Q: My target is the BTB/POZ domain-containing protein KCTD21-like from Ptychodera flava: MEQKMKTTVGDMVRLDVGGKMYTTSLTTLTRYPDSMLGAMFSGRVPVLTDNNGTYLIDRDGELFRYVLNFLRTSQLCLPEEFIDYGLLICGADFYQLDALKEDVIQTLKYVKAEHKRQLLETTLTK

My starting binder is a nanobody: QVQLVESGGGLVQAGGSLRLSCAASRSISSFLFIGWYRQAPGKQRELVADILYDGSAEYADSVKGRFTIARDNAKNTAYLQMNSLKPEDTAVYYCNADTFRGVRDDLWGQGTQVTVSS

The predicted pose of the binder on its target:
């Protein structure tokens, strides 16, 4: 098993997103160079930090976990009972992550269709 | 409470056209989807067409090329233009809308009958 990952203190980034603390790598944050985060962490856009060097993002911190995990894996993974699709779509727009936005919409379309199929099948079997 | 009201159904000869309307009591710009299902006697309710908030549309294979869905946000109304109608299109047509809140926020109209005679 080989893992060639180089992580140093200088590569780690601390984020405060709406009061929720996150730590990740510069590599993760810049994976999508045309995103807002790609621009912020490539030095193309000014960024707010606190006195400890923590980057401040005034957005929904609870939903940021899904954004960050998408940046880590390029895959959208949502819990089975997830309901905040509209909020996550707004977040994906804010971060300029078109691939994430499209994945959230396609997931919602699939979940909606599956739910309706189950409802209609239950009605017919009664 | 949001209400959906269908209109435009009726009796038409095969090869004819109808336009269904679905009027919403609130702005349809807040809907993720608005569209149409249909149910023939003894059959499951099936998707006919829907249109996303961004204007992209999806159609059942059986109606592609014959039916067109559109939305008019200013009038809070979705339309289903049905051309080249066949007796197999005979069904009750239901307007359906979903919001961005997820799968459990489904809205349905009461249905409008479409009957296509040969």
């Amino acid at each position: 098993m080989e893992q060639k990952m180089k992580t140093t203190v200088g590569d780690m980034v601390r984020l405060d997103v709406g009061g929720k603390m996150y730590t990740t790598s510069l590599t993760t944050l810049t994976r999508y160079p045309d995103s807002m985060l790609g621009a912020m962490f490539s030095g193309r856009v000014p960024v707010l930090t606190d006195n400890n060097g923590t980057y401040l993002i005034d957005r929904d911190g609870e939903l940021f976990r899904y954004v960050l995990n998408f940046l880590r894996t390029s895959q959208l993974c949502l819990p089975e009972e997830f309901i905040d699709y509209g909020l996550l779509i707004c977040g994906a727009d804010f971060y300029q992550l078109d691939a994430l936005k499209e994945d959230v919409i396609q997931t919602l379309k699939y979940v909606k269709a599956e739910h309706k199929r189950q409802l209609l099948e239950t009605t017919l079997t009664k | 409470q949001v209400q959906l009201v269908e209109s435009g159904g009726g009796l038409v000869q095969a090869g004819g056209s109808l336009r269904l309307s679905c009027a919403a009591s609130r702005s349809i710009s807040s809907f993720l989807f608005i569209g149409w299902y249909r149910q023939a006697p003894g059959k499951q309710r099936e998707l006919v067409a829907d249109i996303l908030y961004d204007g992209s549309a999806e159609y059942a294979d059986s109606v592609k090329g014959r039916f067109t869905i559109a939305r008019d946000n200013a009038k809070n109304t979705a339309y289903l233009q049905m051309n080249s109608l066949k007796p197999e299109d005979t069904a009750v047509y239901y307007c359906n809308a979903d919001t961005f809140r997820g799968v459990r926020d489904d809205l349905w109209g009461q249905g409008t009958q479409v009957t296509v005679s040969s």

Where do they meet, numbering each chain sequentially?

A: Mostly along the target's lysine-rich helical stretch from K101 to L120, and at a loop and helix spanning F82 to I89. All structures and outcomes here are computed, not measured. Each trial alters the best design so far, the reference.

Q: Binder S56, in CDR2, has no steady target contact. Might S56R make a weaker binder?

A: Stronger, in fact, by prediction, so it becomes the reference. R56 forms a salt bridge with target E102, which probably outweighs the like charge of nearby target K101.

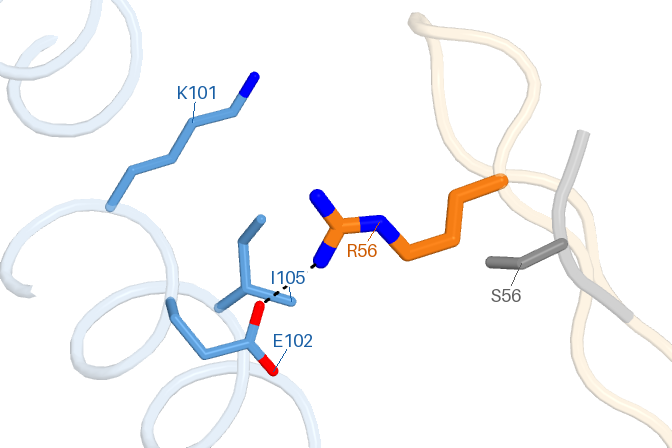
S56R, with the old side chain gray, the new one orange, and target K101, E102 and I105 blue. Only one of the repeated predictions is pictured each time, with dashes for its possible hydrogen bonds; the text goes by what most predictions agree on, which may be fewer bonds.

Q: Is R56T, replacing that partner of target E102, deleterious?

A: Yes, it is predicted to be, and R56 stays. No reliable pose emerges, but threonine presumably lacks the reach and charge for the bridge.

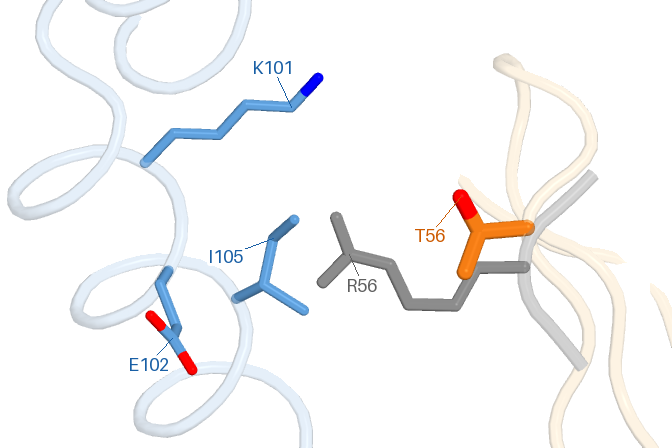
R56T beside target K101, E102 and I105.

Q: CDR2's D50 makes a salt bridge with target K112. My colleague thinks D50H binds more poorly. Do you agree?

A: The prediction sides with your colleague, so D50 stays. The binder's placement becomes uncertain; losing an acid beside this positive surface may be the cost.

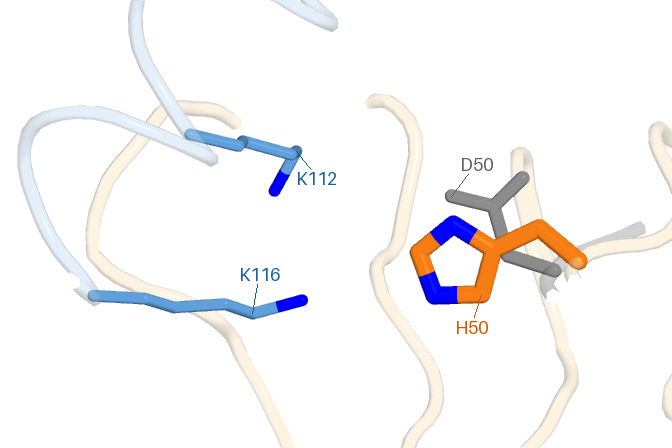
D50H beside target K112 and K116.

Q: L52, also in CDR2, rests against target I105. Could L52T weaken the interaction?

A: Yes, weaker binding is expected, and the change is dropped. There is no dependable pose to inspect, though a smaller, more polar residue plausibly suits that hydrophobic neighbor less.

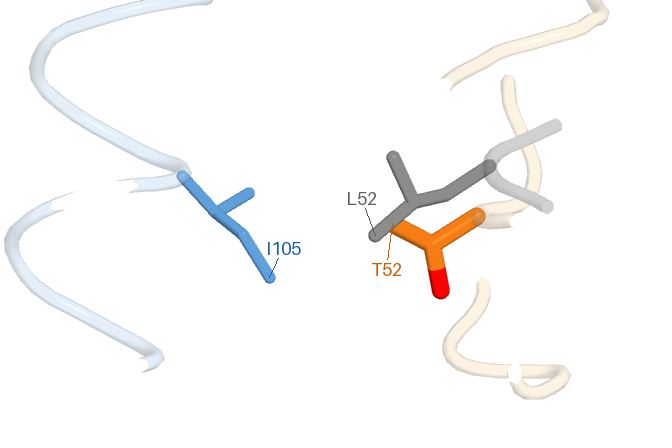
L52T beside target I105.

Q: CDR3's F100 lies against target G86. Does F100S render the binder less effective?

A: No, it is modelled as more effective and becomes the reference. S100 hydrogen-bonds to G86, backbone to backbone, as F100 did in the starting design. Binder Y53, D54 and R104 lose contacts with target D93, K101 and I83 respectively, so the contacts don't readily explain the gain.

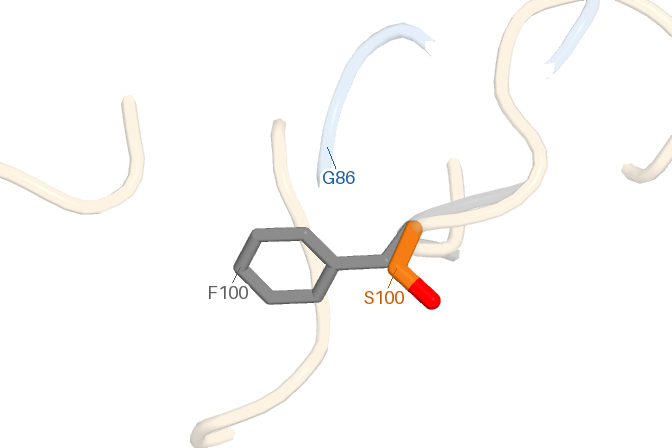
F100S beside target G86.

Q: CDR1's L32 touches target L108; in CDR2, Y53 touches target I89 and D54 has no stable partner. Would L32Y, Y53M and D54N together make a weaker binder?

A: Yes, far weaker by prediction, and none is kept. With three changes and no trustworthy pose, the blame can't be assigned.

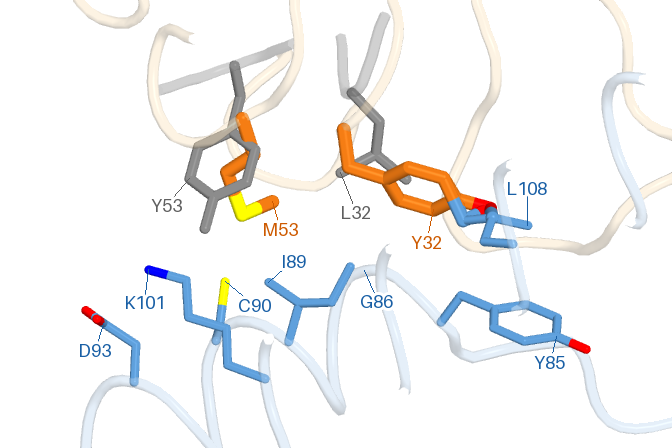
L32Y and Y53M among target residues including I89, D93 and L108.

Q: Binder L32 still touches target L108, CDR2's E58 pairs with target K109, and CDR3's R104 grazes target H115. Is combining L32F, E58D and R104P deleterious?

A: No, it is computed to be advantageous and becomes the reference. F32 nestles against target I89, I105 and L108, D58 keeps the salt bridge, and P104 sits against H115. Binder T99 and R101 gain backbone hydrogen bonds to target K112, and G102 to target I83. Binder D50, Y53 and V103 release target K112, I89 and H115 respectively. Fuller hydrophobic packing and a proline-stiffened loop may both help, but no change is isolated.

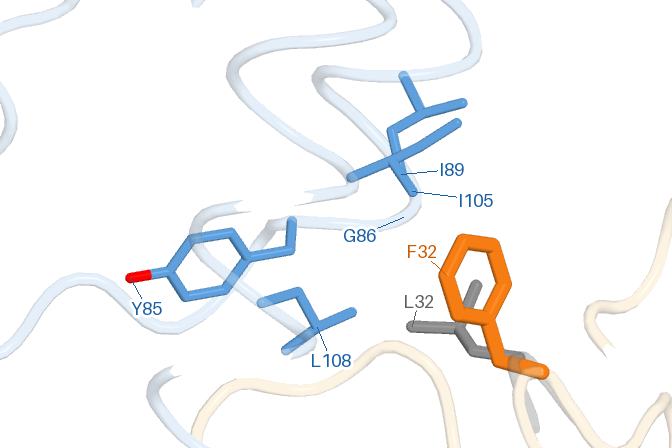
L32F among target residues including I89, I105 and L108.

Q: My colleague expects poorer binding from T99D with P104S, replacing the CDR3 residues that hydrogen-bond to target K112 and lean on target H115. Is that so?

A: Yes, according to the prediction, so the reference stands. D99 forms a salt bridge with K112 and other bridges appear, but S104 only brushes H115, while binder L52 and D105 lose target I105 and K112 respectively. The added charge pairs apparently don't repay those losses.

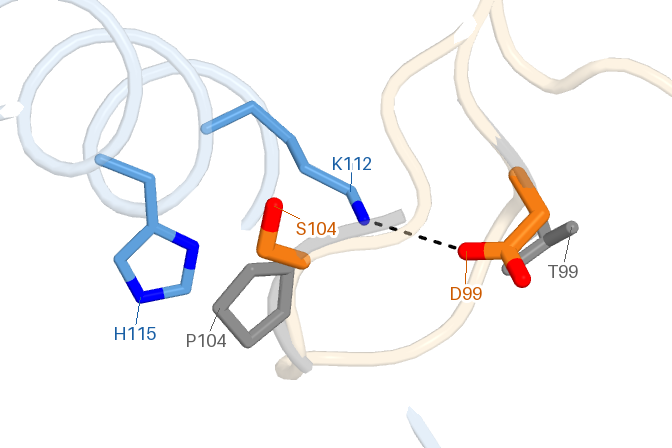
T99D and P104S beside target K112 and H115.

Q: Could P104E alone, at that contact with target H115, weaken the interaction?

A: Yes, it is predicted to, and P104 stays. E104 merely skims target K112 and H115. Salt bridges form elsewhere, but binder N96 and V103 lose hydrogen bonds, and L52 its packing. Proline's shape probably matters more here than complementary charge.

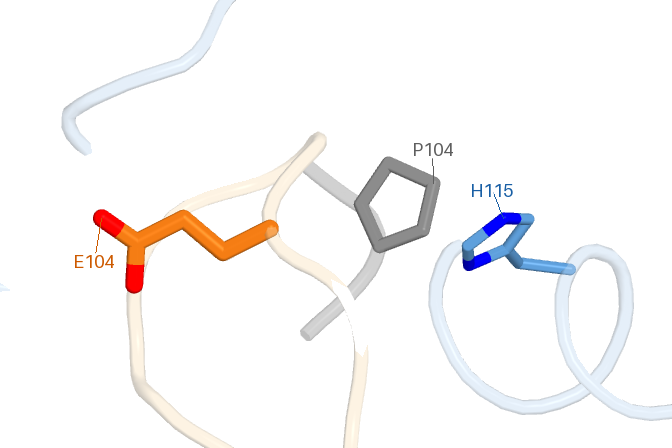
P104E beside target H115.

Q: Back at binder L52, against target I105: does L52I render the binder less effective?

A: No, it is modelled as about equally effective, and L52 is retained. I52 only lightly touches target I105 and K109. Given the threonine result, hydrophobic character may count for more than exact fit.

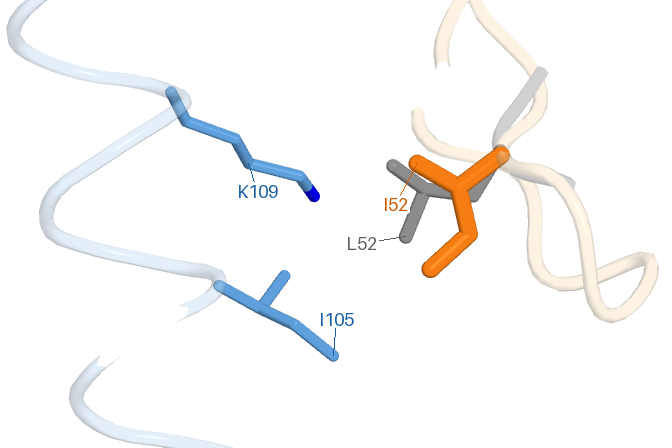
L52I beside target I105 and K109.

Q: CDR3's R101 lies against target I83 and makes a backbone hydrogen bond to target K112. Might R101S make a weaker binder?

A: Not weaker, just about equivalent in the prediction, so the reference is unchanged. S101 keeps the hydrogen bond, and binder D50 gains a salt bridge with target K109. The backbone seems to be this position's main contribution.

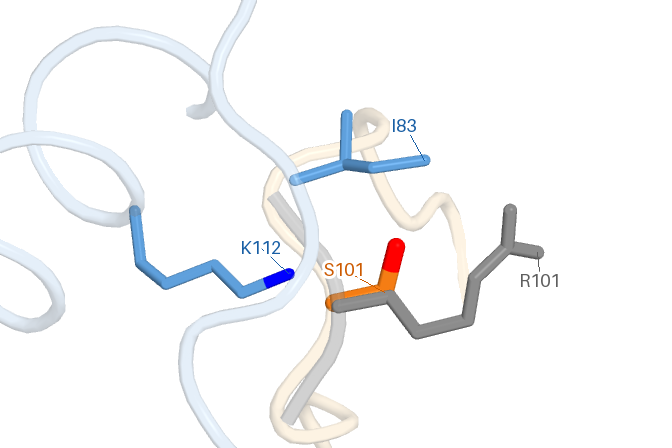
R101S beside target I83 and K112.

Q: CDR3's D98 touches target K112 and forms a salt bridge with target K116. Is D98E deleterious?

A: No, it is predicted to be neutral, and D98 stays. E98 bridges both lysines, and binder Y37 and D106 gain polar contacts with K116. Either acid appears adequate, and extra contacts need not mean improvement.

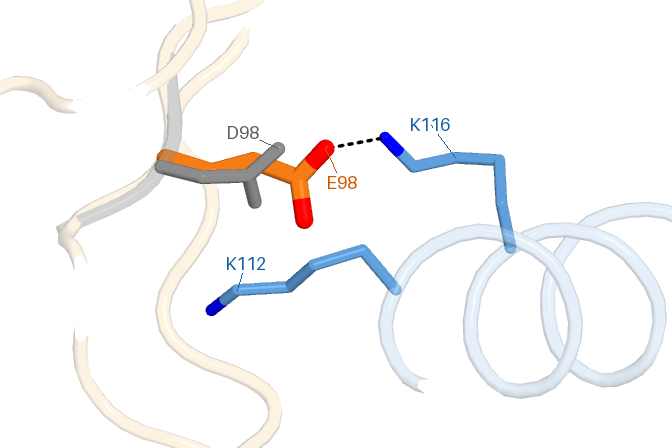
D98E beside target K112 and K116.

Q: In CDR3, S100 bonds to target G86's backbone, while V103 touches target I83 and makes a backbone bond to target K112. Does S100F with V103A bind more poorly, as my colleague suspects?

A: No, it is expected to bind more strongly and becomes the reference. Both bonds persist, F100 settles against target G86 and I89, and binder Y37 hydrogen-bonds to target K116. Binder F32, F33 and L52 lose target I89, K109 and I105 respectively. Serine beat phenylalanine earlier, so the ring's value may depend on its surroundings, or V103A may supply the gain.

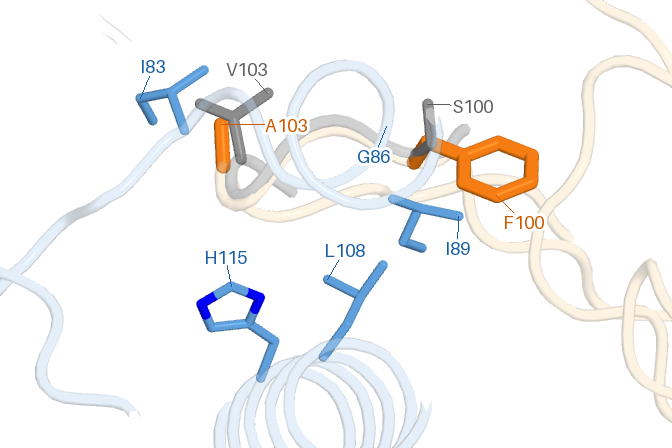
S100F and V103A among target residues including I83, G86 and I89.

Q: Binder Y53 now touches target I105, F100 meets target G86 and I89, and R101 meets target I83 and K112. Could Y53W, F100S and R101E together weaken the interaction?

A: Yes, the predicted loss is large, and all are discarded. No convincing pose emerges. Tryptophan might crowd the site, or glutamate might repel target D84, but the effects can't be separated.

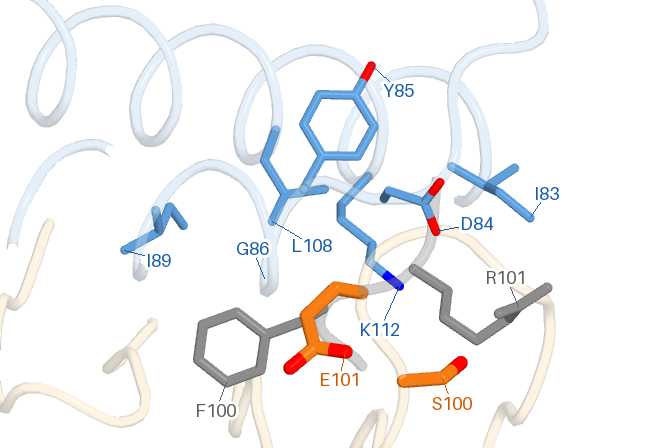
R101E and F100S among target residues including I83, D84, G86 and K112.

Q: Binder D50 just grazes target K109, and F100 still holds target G86 and I89. Does D50Y with F100V render the binder less effective?

A: Yes, far less effective as modelled, so neither is kept. The binder sits differently, with Y50 against target L120 and L124, and V100 against target L108 and K109 with a backbone bond to K112. Either change might have unsettled the previous arrangement.

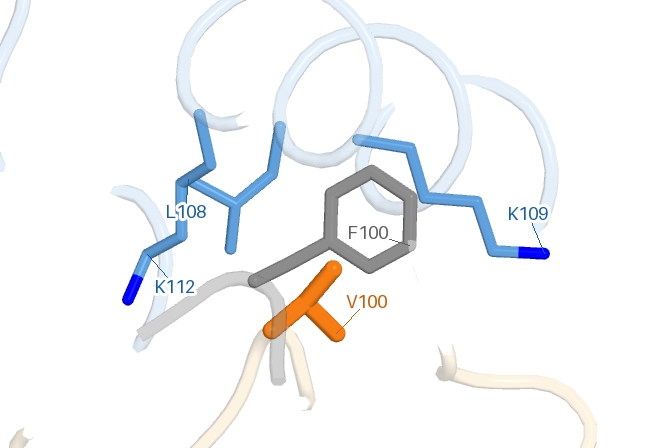
F100V beside target L108, K109 and K112, with the old binder laid onto the new pose.

Q: Which design is best overall?

A: The one carrying L32F, S56R, E58D, V103A and R104P, with F100 restored. It is predicted to bind far better than the start, with a confidently modelled interface: QVQLVESGGGLVQAGGSLRLSCAASRSISSFFFIGWYRQAPGKQRELVADILYDGRADYADSVKGRFTIARDNAKNTAYLQMNSLKPEDTAVYYCNADTFRGAPDDLWGQGTQVTVSS

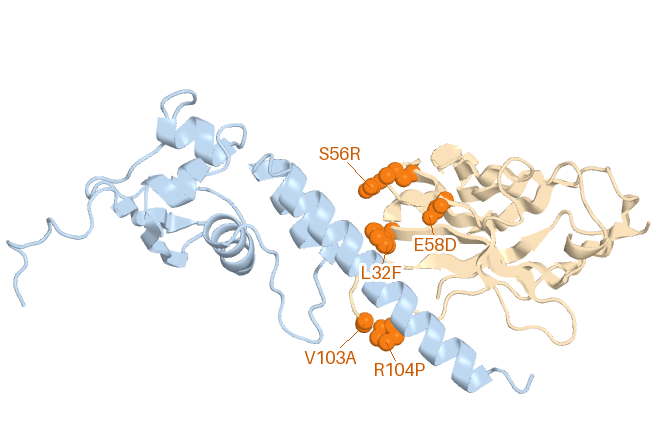
The final complex, with the target pale blue, the binder pale orange, and side chains that differ from the start as orange spheres.

Q: What does this target want from a binder?

A: The predictions favor hydrophobic cover for target I89, I105 and L108, supplied by binder aromatics F32, Y53 and F100. They favor matched charges too: binder R56 for target E102, and acids at binder 98 and 105 for target K116 and K112. CDR3's backbone bonds to target I83, G86 and K112, with binder P104 against target H115, while binder Y37, N96 and W108 surround target K116.

They disfavor threonine at binder 52 or 56, histidine at 50 and glutamate at 104. The largest predicted losses come from combined changes that include binder 50 or 53, so those positions deserve caution.